# Mutations in a minibinder against pyrrolidone-carboxylate peptidase

The starting design was a 68-residue minibinder that laid two helices against pyrrolidone-carboxylate peptidase from Bacillota. All structures and outcomes here were computed, with no affinity measurements behind them.

Target sequence: MKILVTGFDPFGGETINPAWEAVKQLPETLNGATIKKIQIPTVFHDSADVVFKEIDTFSPDVVLCIGQAGGRVGVTPERVAINVDDARIPDNKGKQPIDVCIQPDGEPAYFSTLPIKAMVNNMKKEGVPSSVSNSAGTFVCNHIMYQVLYYLSKHYPESQGGFIHVPFIPTQVVDKPTEPSMSLDDIVKGLTSSLKTIVDYHGKNDDKLVGGQTH

Starting design: GLSEEDLDAQEERELREALKKAAKEAKEELKDMGDSKKDKKKRNVKAARIVVAALDRTWEEIQRRRAQ

Predicted structure:
Amino acid sequence: MKILVTGFDPFGGETINPAWEAVKQLPETLNGATIKKIQIPTVFHDSADVVFKEIDTFSPDVVLCIGQAGGRVGVTPERVAINVDDARIPDNKGKQPIDVCIQPDGEPAYFSTLPIKAMVNNMKKEGVPSSVSNSAGTFVCNHIMYQVLYYLSKHYPESQGGFIHVPFIPTQVVDKPTEPSMSLDDIVKGLTSSLKTIVDYHGKNDDKLVGGQTH
Amino acid sequence: GLSEEDLDAQEERELREALKKAAKEAKEELKDMGDSKKDKKKRNVKAARIVVAALDRTWEEIQRRRAQ
Repeated sequence: MKILVTGFDPFGGETINPAWEAVKQLPETLNGATIKKIQIPTVFHDSADVVFKEIDTFSPDVVLCIGQAGGRVGVTPERVAINVDDARIPDNKGKQPIDVCIQPDGEPAYFSTLPIKAMVNNMKKEGVPSSVSNSAGTFVCNHIMYQVLYYLSKHYPESQGGFIHVPFIPTQVVDKPTEPSMSLDDIVKGLTSSLKTIVDYHGKNDDKLVGGQTH
Repeated sequence: GLSEEDLDAQEERELREALKKAAKEAKEELKDMGDSKKDKKKRNVKAARIVVAALDRTWEEIQRRRAQ
């Protein structure tokens, strides 16, 4: 079983991206799965081009993209990505699409094909706050989630895909007293728990799990 | 009743059905918009917004039933 995990490069004047810092600490093998980790640009479309190329060459069974969303109190698997870019700020190349379609021939939305409720339940059992999010926003994080699900549905229909948003880490909010944060260690613990859940649900690969899950 | 896992699976099926229904209805509702590249892009954005609204309503209903 092969899993591709992505994190973004630094954005918004930051020197690190905690999503990428957490991804770097994930193991290269987990419960018999091979985990490949790549950093992608925080840039509309360029991010997708990098991931599409890697999907074609690595042939992963699962694509899991990780990004950071400020203001969240827990690790949040995303349920849905929508076919719209609507950016309040520019990306790392100065692109700021406003109400722009991502894929003209794509569906209006795609659901994550990961076991997102089981991931949340297992993270909570391990002491990591978590919930399912129903909106990934309309910036690069929603963009890459949509693009991955679009691409997999079109070219690799047996492959699974999804996205997890992580909170700020404490060093990012030392001067922002009302902003929640989570330690990098707890973020890594949550992502590791999520990967174990993904492997467990894929490794069982029986008709009962498929029929009772996301369909 | 149903186990927590069975309720979760039922609710995910409801959300998936809501998505499929909303996408079909959005396509029908917006079919008479123009056919220029600009019009097609606007139609796709509107369709995405319609689907999100339908998913939000379905999710609120699910949460209301869980609270009962």

On binder helix 1, D8 and E12 formed salt bridges with target K117 and R79, respectively, while L15, R16 and L19 gathered around target F111. Helix 2 lay mostly across loops, with N44 hydrogen-bonded to the backbone of target P104, A47, A48 and V51 against target P108, and R49 paired with target D86 and D99.

Each mutant was made from, and compared with, the parent sequence, meaning the best design up to that point. All mutations were in the binder.

## D8→T / A9→K / A48→M

This mutant ranked far lower than the starting design and could not be placed reliably on the target. Threonine removed the charge that had paired with target K117, and methionine may have crowded the space beside target N83 and P108. A9 had made no steady contact. The individual effects could not be separated.

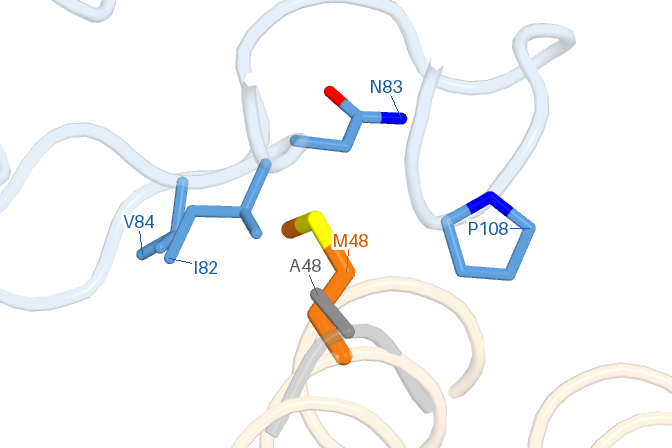
A48→M is shown near target I82, N83, V84 and P108, with the old side chain gray, the new one orange and target residues blue. In every panel, a dashed line is a polar contact in that particular model; the text follows the consensus of the predictions, so the two can differ.

## A9→D / R13→K / R16→K

Together, these helix 1 mutations were expected to reduce affinity greatly. R13 had rested against target H215 and R16 against target F111, but the mutant had no dependable bound structure. Lysine keeps arginine's charge without its flat guanidinium group, which may have mattered, although the new acid at position 9 could also have contributed.

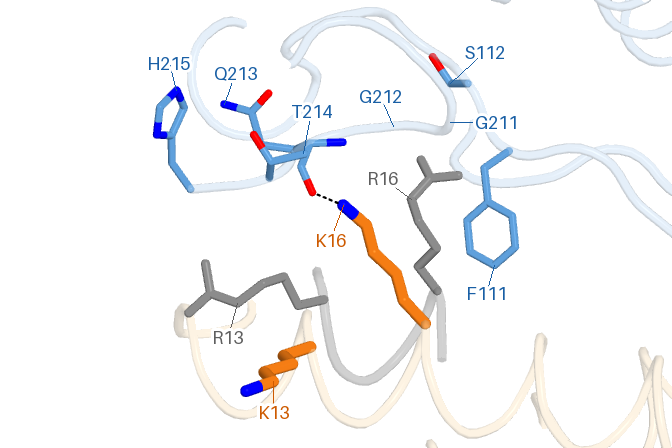
R13→K and R16→K are shown with target F111, S112 and G211 through H215.

## E12→D

Shortening E12 to aspartate left the ranking about the same. The salt bridge to target R79 survived, suggesting that either acid could serve here, though binder D8 lost its bridge to target K117. The parent sequence kept E12.

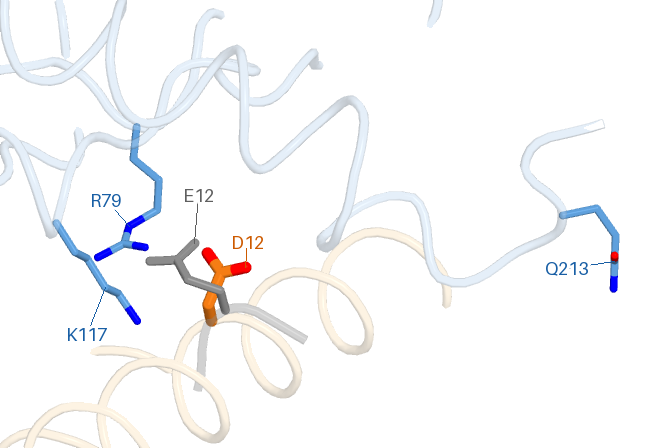
E12→D is shown with target R79, K117 and Q213.

## L19→Y

The L19→Y mutant ranked far higher and became the parent sequence. Leucine at this helix 1 position had touched only target F111. Tyrosine kept that contact, reached target P108 and A109, and hydrogen-bonded to E107 and the A109 backbone. A ring tipped with a hydroxyl probably suited this patch because nonpolar surface lay right beside polar partners.

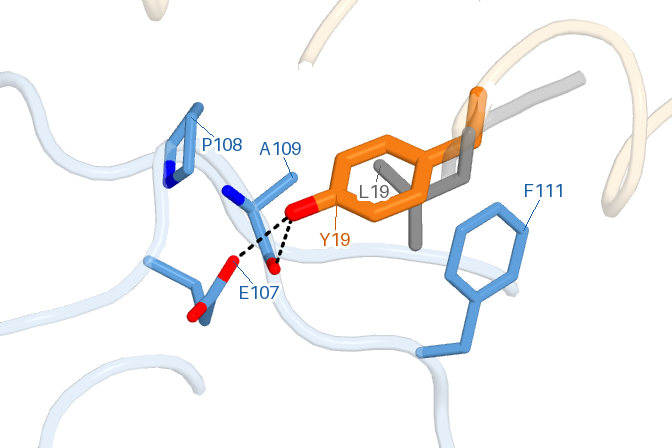
L19→Y is shown with target E107, P108, A109 and F111.

## E12→Y / A23→W / R49→V

This combination ranked far below the new parent sequence, and its position on the target was uncertain. It removed the charges that had paired E12 with target R79 and R49 with target D86 and D99. It also put a bulky ring where A23 had only grazed target P108. Any of these changes could have been responsible.

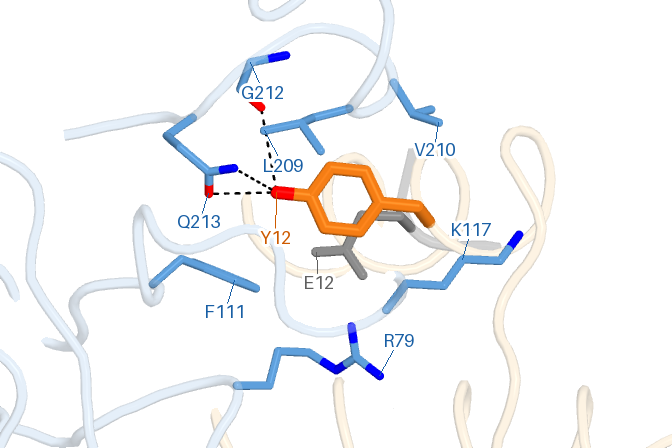
E12→Y is shown among target residues including R79, F111 and K117.

## K41→R

Exchanging K41 for arginine made little difference to the ranking. On helix 2, lysine had only brushed target C101, and arginine settled against it more fully. The closer contact brought no evident benefit, and K41 stayed.

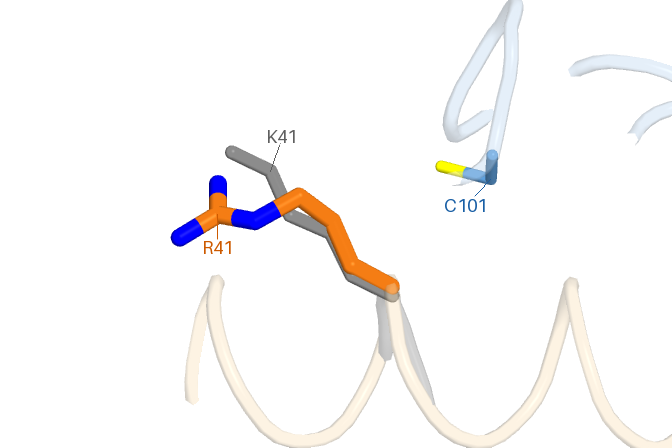
K41→R is shown beside target C101.

## L15→W

Tryptophan at position 15 was expected to reduce affinity. In the parent sequence, leucine lay against target R79. Tryptophan also reached target F111 and N134, and binder L55 gained contact with target V80. The added contacts did not explain the decline, though the large, rigid ring may have fitted awkwardly.

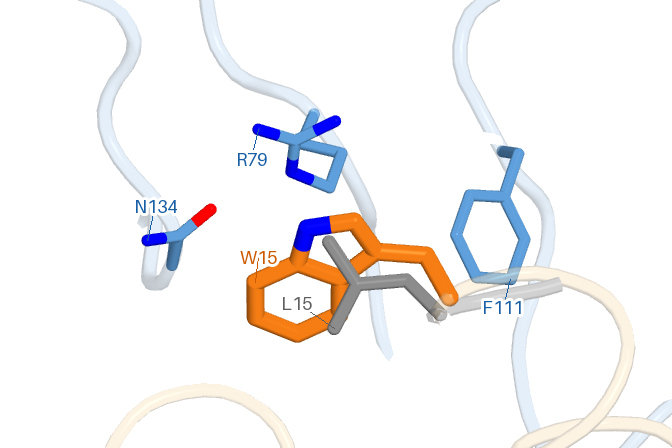
L15→W is shown with target R79, F111 and N134.

## R49→K

The R49→K mutant ranked about level with the parent sequence and was not kept. Arginine had bridged from helix 2 to target D86 and D99, whereas lysine paired only with D99. Binder A48 also lost contact with target P108. A positive charge near D99 therefore seemed sufficient in this background.

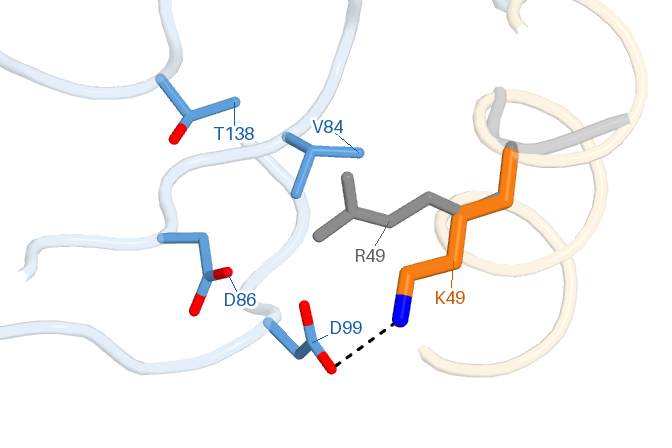
R49→K is shown with target V84, D86, D99 and T138.

## R16→H

With histidine replacing R16, predicted affinity was essentially unchanged. Both side chains lay against target F111, so the flat imidazole ring may have stood in for the flat guanidinium group. R16 was retained.

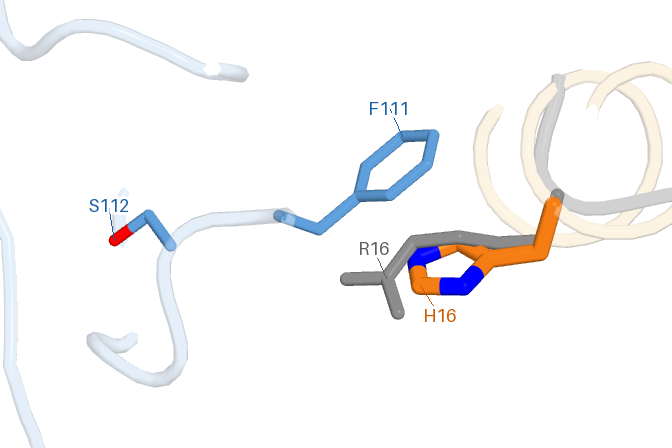
R16→H is shown beside target F111 and S112.

## L15→M

Methionine at position 15 ranked higher and was carried forward alongside Y19. Like leucine, it leaned on target R79, and the new contacts appeared at neighboring positions. Binder E11 gained salt bridges to target R79 and K117, and binder R16 hydrogen-bonded to the backbone of target S112. A flexible, unbranched side chain may have let helix 1 settle in a way that leucine and tryptophan did not.

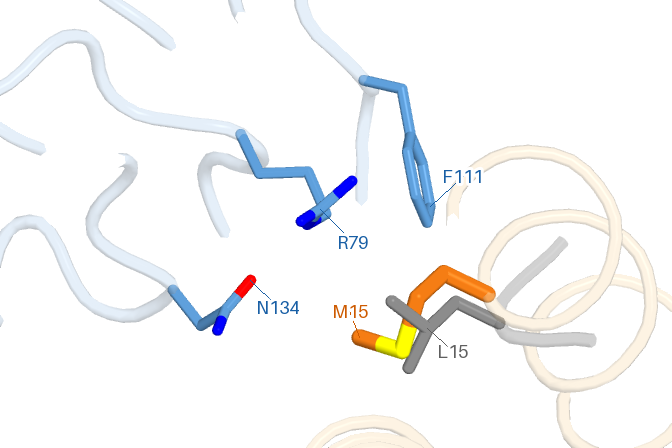
L15→M is shown with target R79, F111 and N134.

## V52→Q

The ranking held about steady with V52→Q, and the parent sequence kept valine. Both residues reached from helix 2 to target I82. Glutamine's methylene groups presumably supplied enough nonpolar surface to replace valine's.

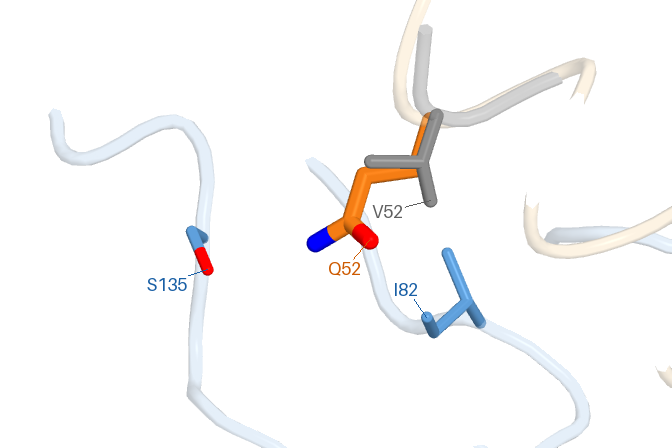
V52→Q is shown with target I82 and S135.

## M15→F / Y19→F / R49→K

A large reduction in affinity was expected for this mutant. F19 still met target A109 and F111, but lost the contact with P108 and the hydrogen bonds to E107 and the A109 backbone. F15 touched target R79 and N134, and K49 paired with target D99 but not D86. Binder D8 and E11 lost their salt bridges, although the D8 backbone gained a hydrogen bond to target K117 and binder K41 reached target P104.

R49→K had been neutral in an earlier parent sequence, so the missing hydroxyl at position 19 and the ring at position 15 were the likelier causes. Neither mutation was tested alone.

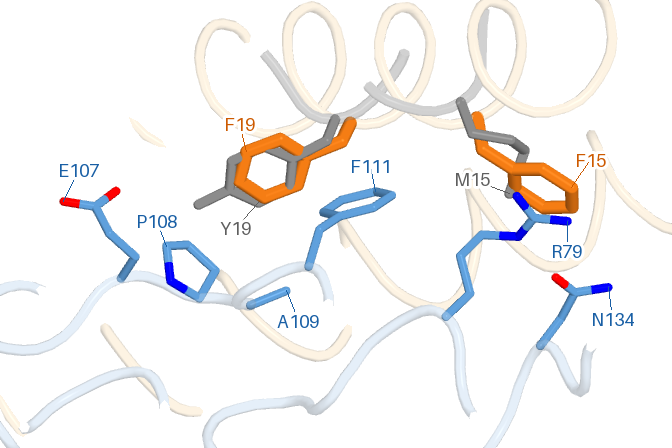
M15→F and Y19→F are shown with target R79, E107, P108, A109, F111 and N134.

## D8→Y / Y19→L / N44→W

These mutations together ranked far lower, and no reliable binding arrangement emerged. They removed the acid facing target K117 and undid the favorable tyrosine at position 19. They also replaced N44, which had fitted against target C101 and P104 and hydrogen-bonded to the P104 backbone, with a much larger residue. Losing Y19 probably contributed, given the earlier L19→Y result.

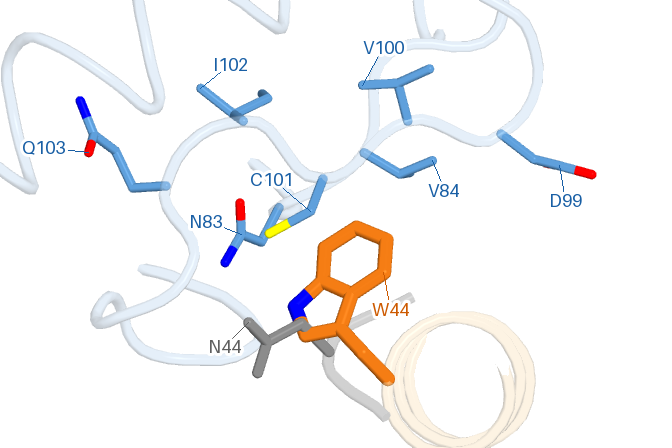
N44→W is shown with target N83, V84 and D99 through Q103.

## E12→F

On its own, E12→F was expected to reduce affinity sharply. The salt bridge to target R79 gave way to a contact with target T214, and binder R16 lost its hydrogen bond to the backbone of target S112. Since aspartate had been tolerated and the tyrosine-containing mutant had ranked far lower, this position appeared to favor an acid over an aromatic ring.

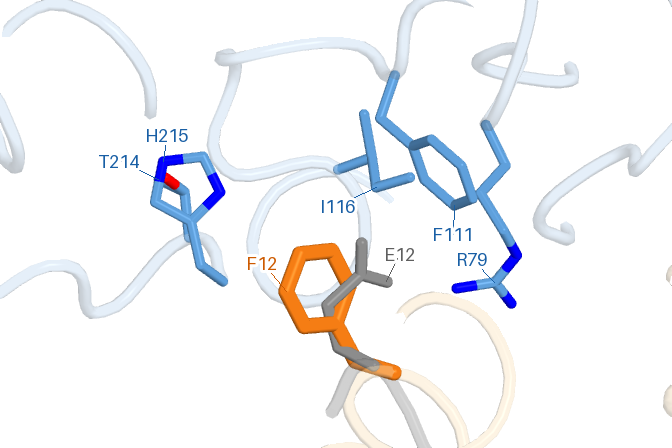
E12→F is shown with target R79, F111, I116, T214 and H215.

## A47→I / V52→Q / W59→Y

This set of helix 2 mutations was expected to enhance affinity, and all three entered the parent sequence. Each position kept its partner: I47 met target P108, Q52 target I82, and Y59 target N134. Q52 also hydrogen-bonded to the N134 backbone. Elsewhere, binder E11, K27 and V45 gained packing against target K117, P108 and V84, respectively, while binder N44 lost its packing against target P104 and binder V51 parted from target P108.

V52→Q alone had been neutral, so the gain probably required at least one of the other mutations, perhaps through a small shift in how the helix sat.

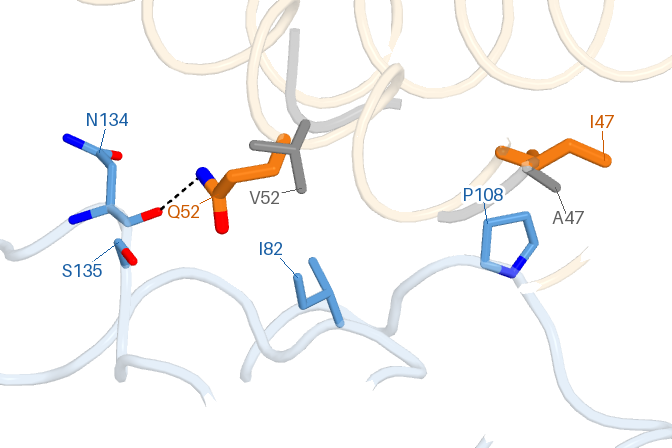
A47→I and V52→Q are shown with target I82, P108, N134 and S135.

## D56→I

The D56→I mutant ranked much like the parent sequence and was not adopted. Aspartate had only skimmed target N134, and isoleucine made no steady contact, consistent with a peripheral site on helix 2. Binder Q52 switched its hydrogen bond from the backbone of target N134 to S135, and binder V51 regained contact with target P108.

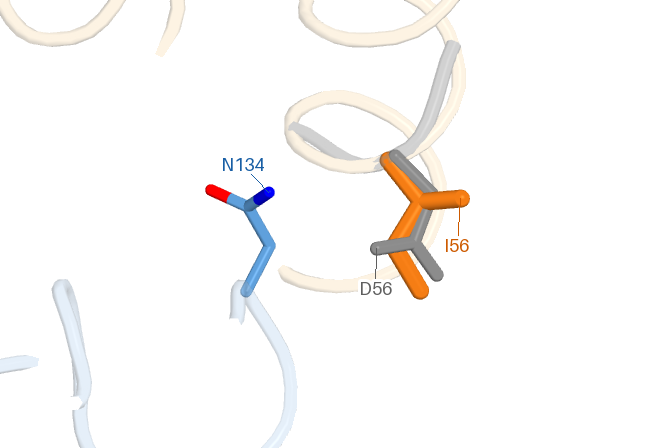
D56→I is shown near target N134.

## The final design

The best design overall carried L15→M / Y19 in place of L19 on helix 1, and A47→I / V52→Q / W59→Y on helix 2. It ranked far higher than the starting design, and its interface was predicted with confidence.

Final sequence: GLSEEDLDAQEEREMREAYKKAAKEAKEELKDMGDSKKDKKKRNVKIARIVQAALDRTYEEIQRRRAQ

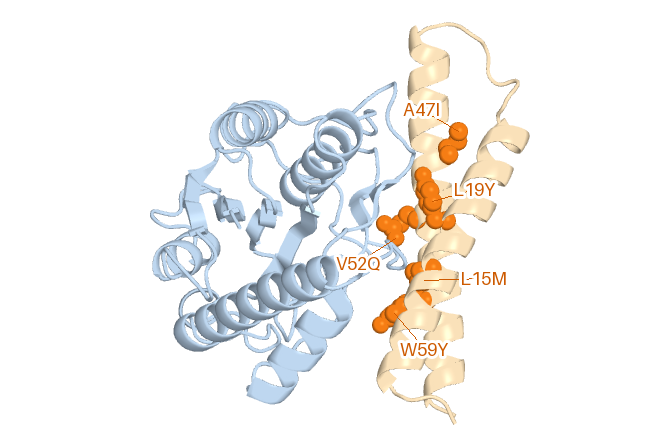
The whole final complex is shown with the target pale blue, the binder pale orange and side chains that differ from the start as orange spheres.

## What this target wants from a binder

On helix 1, the predictions most clearly favored tyrosine at position 19, with its ring against target P108, A109 and F111 and hydrogen bonds to E107 and the A109 backbone. They also favored flexible methionine at position 15 and an acid at position 12, both facing target R79. Binder D8 and E11 added charge pairing with target K117, though neither was mutated alone. Position 16 accepted arginine or histidine against target F111.

On helix 2, the favored arrangement combined I47, Q52 and Y59 along target P108, I82 and N134. It retained N44 at the backbone of target P104, small A48 beside target N83, and a positive residue at position 49 near target D99. Positions 41 and 56 tolerated the substitutions tried.

The predictions argued against aromatic rings at binder positions 12 and 15, even where they added contacts, and against combinations that removed the Y19 hydroxyl or the charges facing target R79, K117 and D99.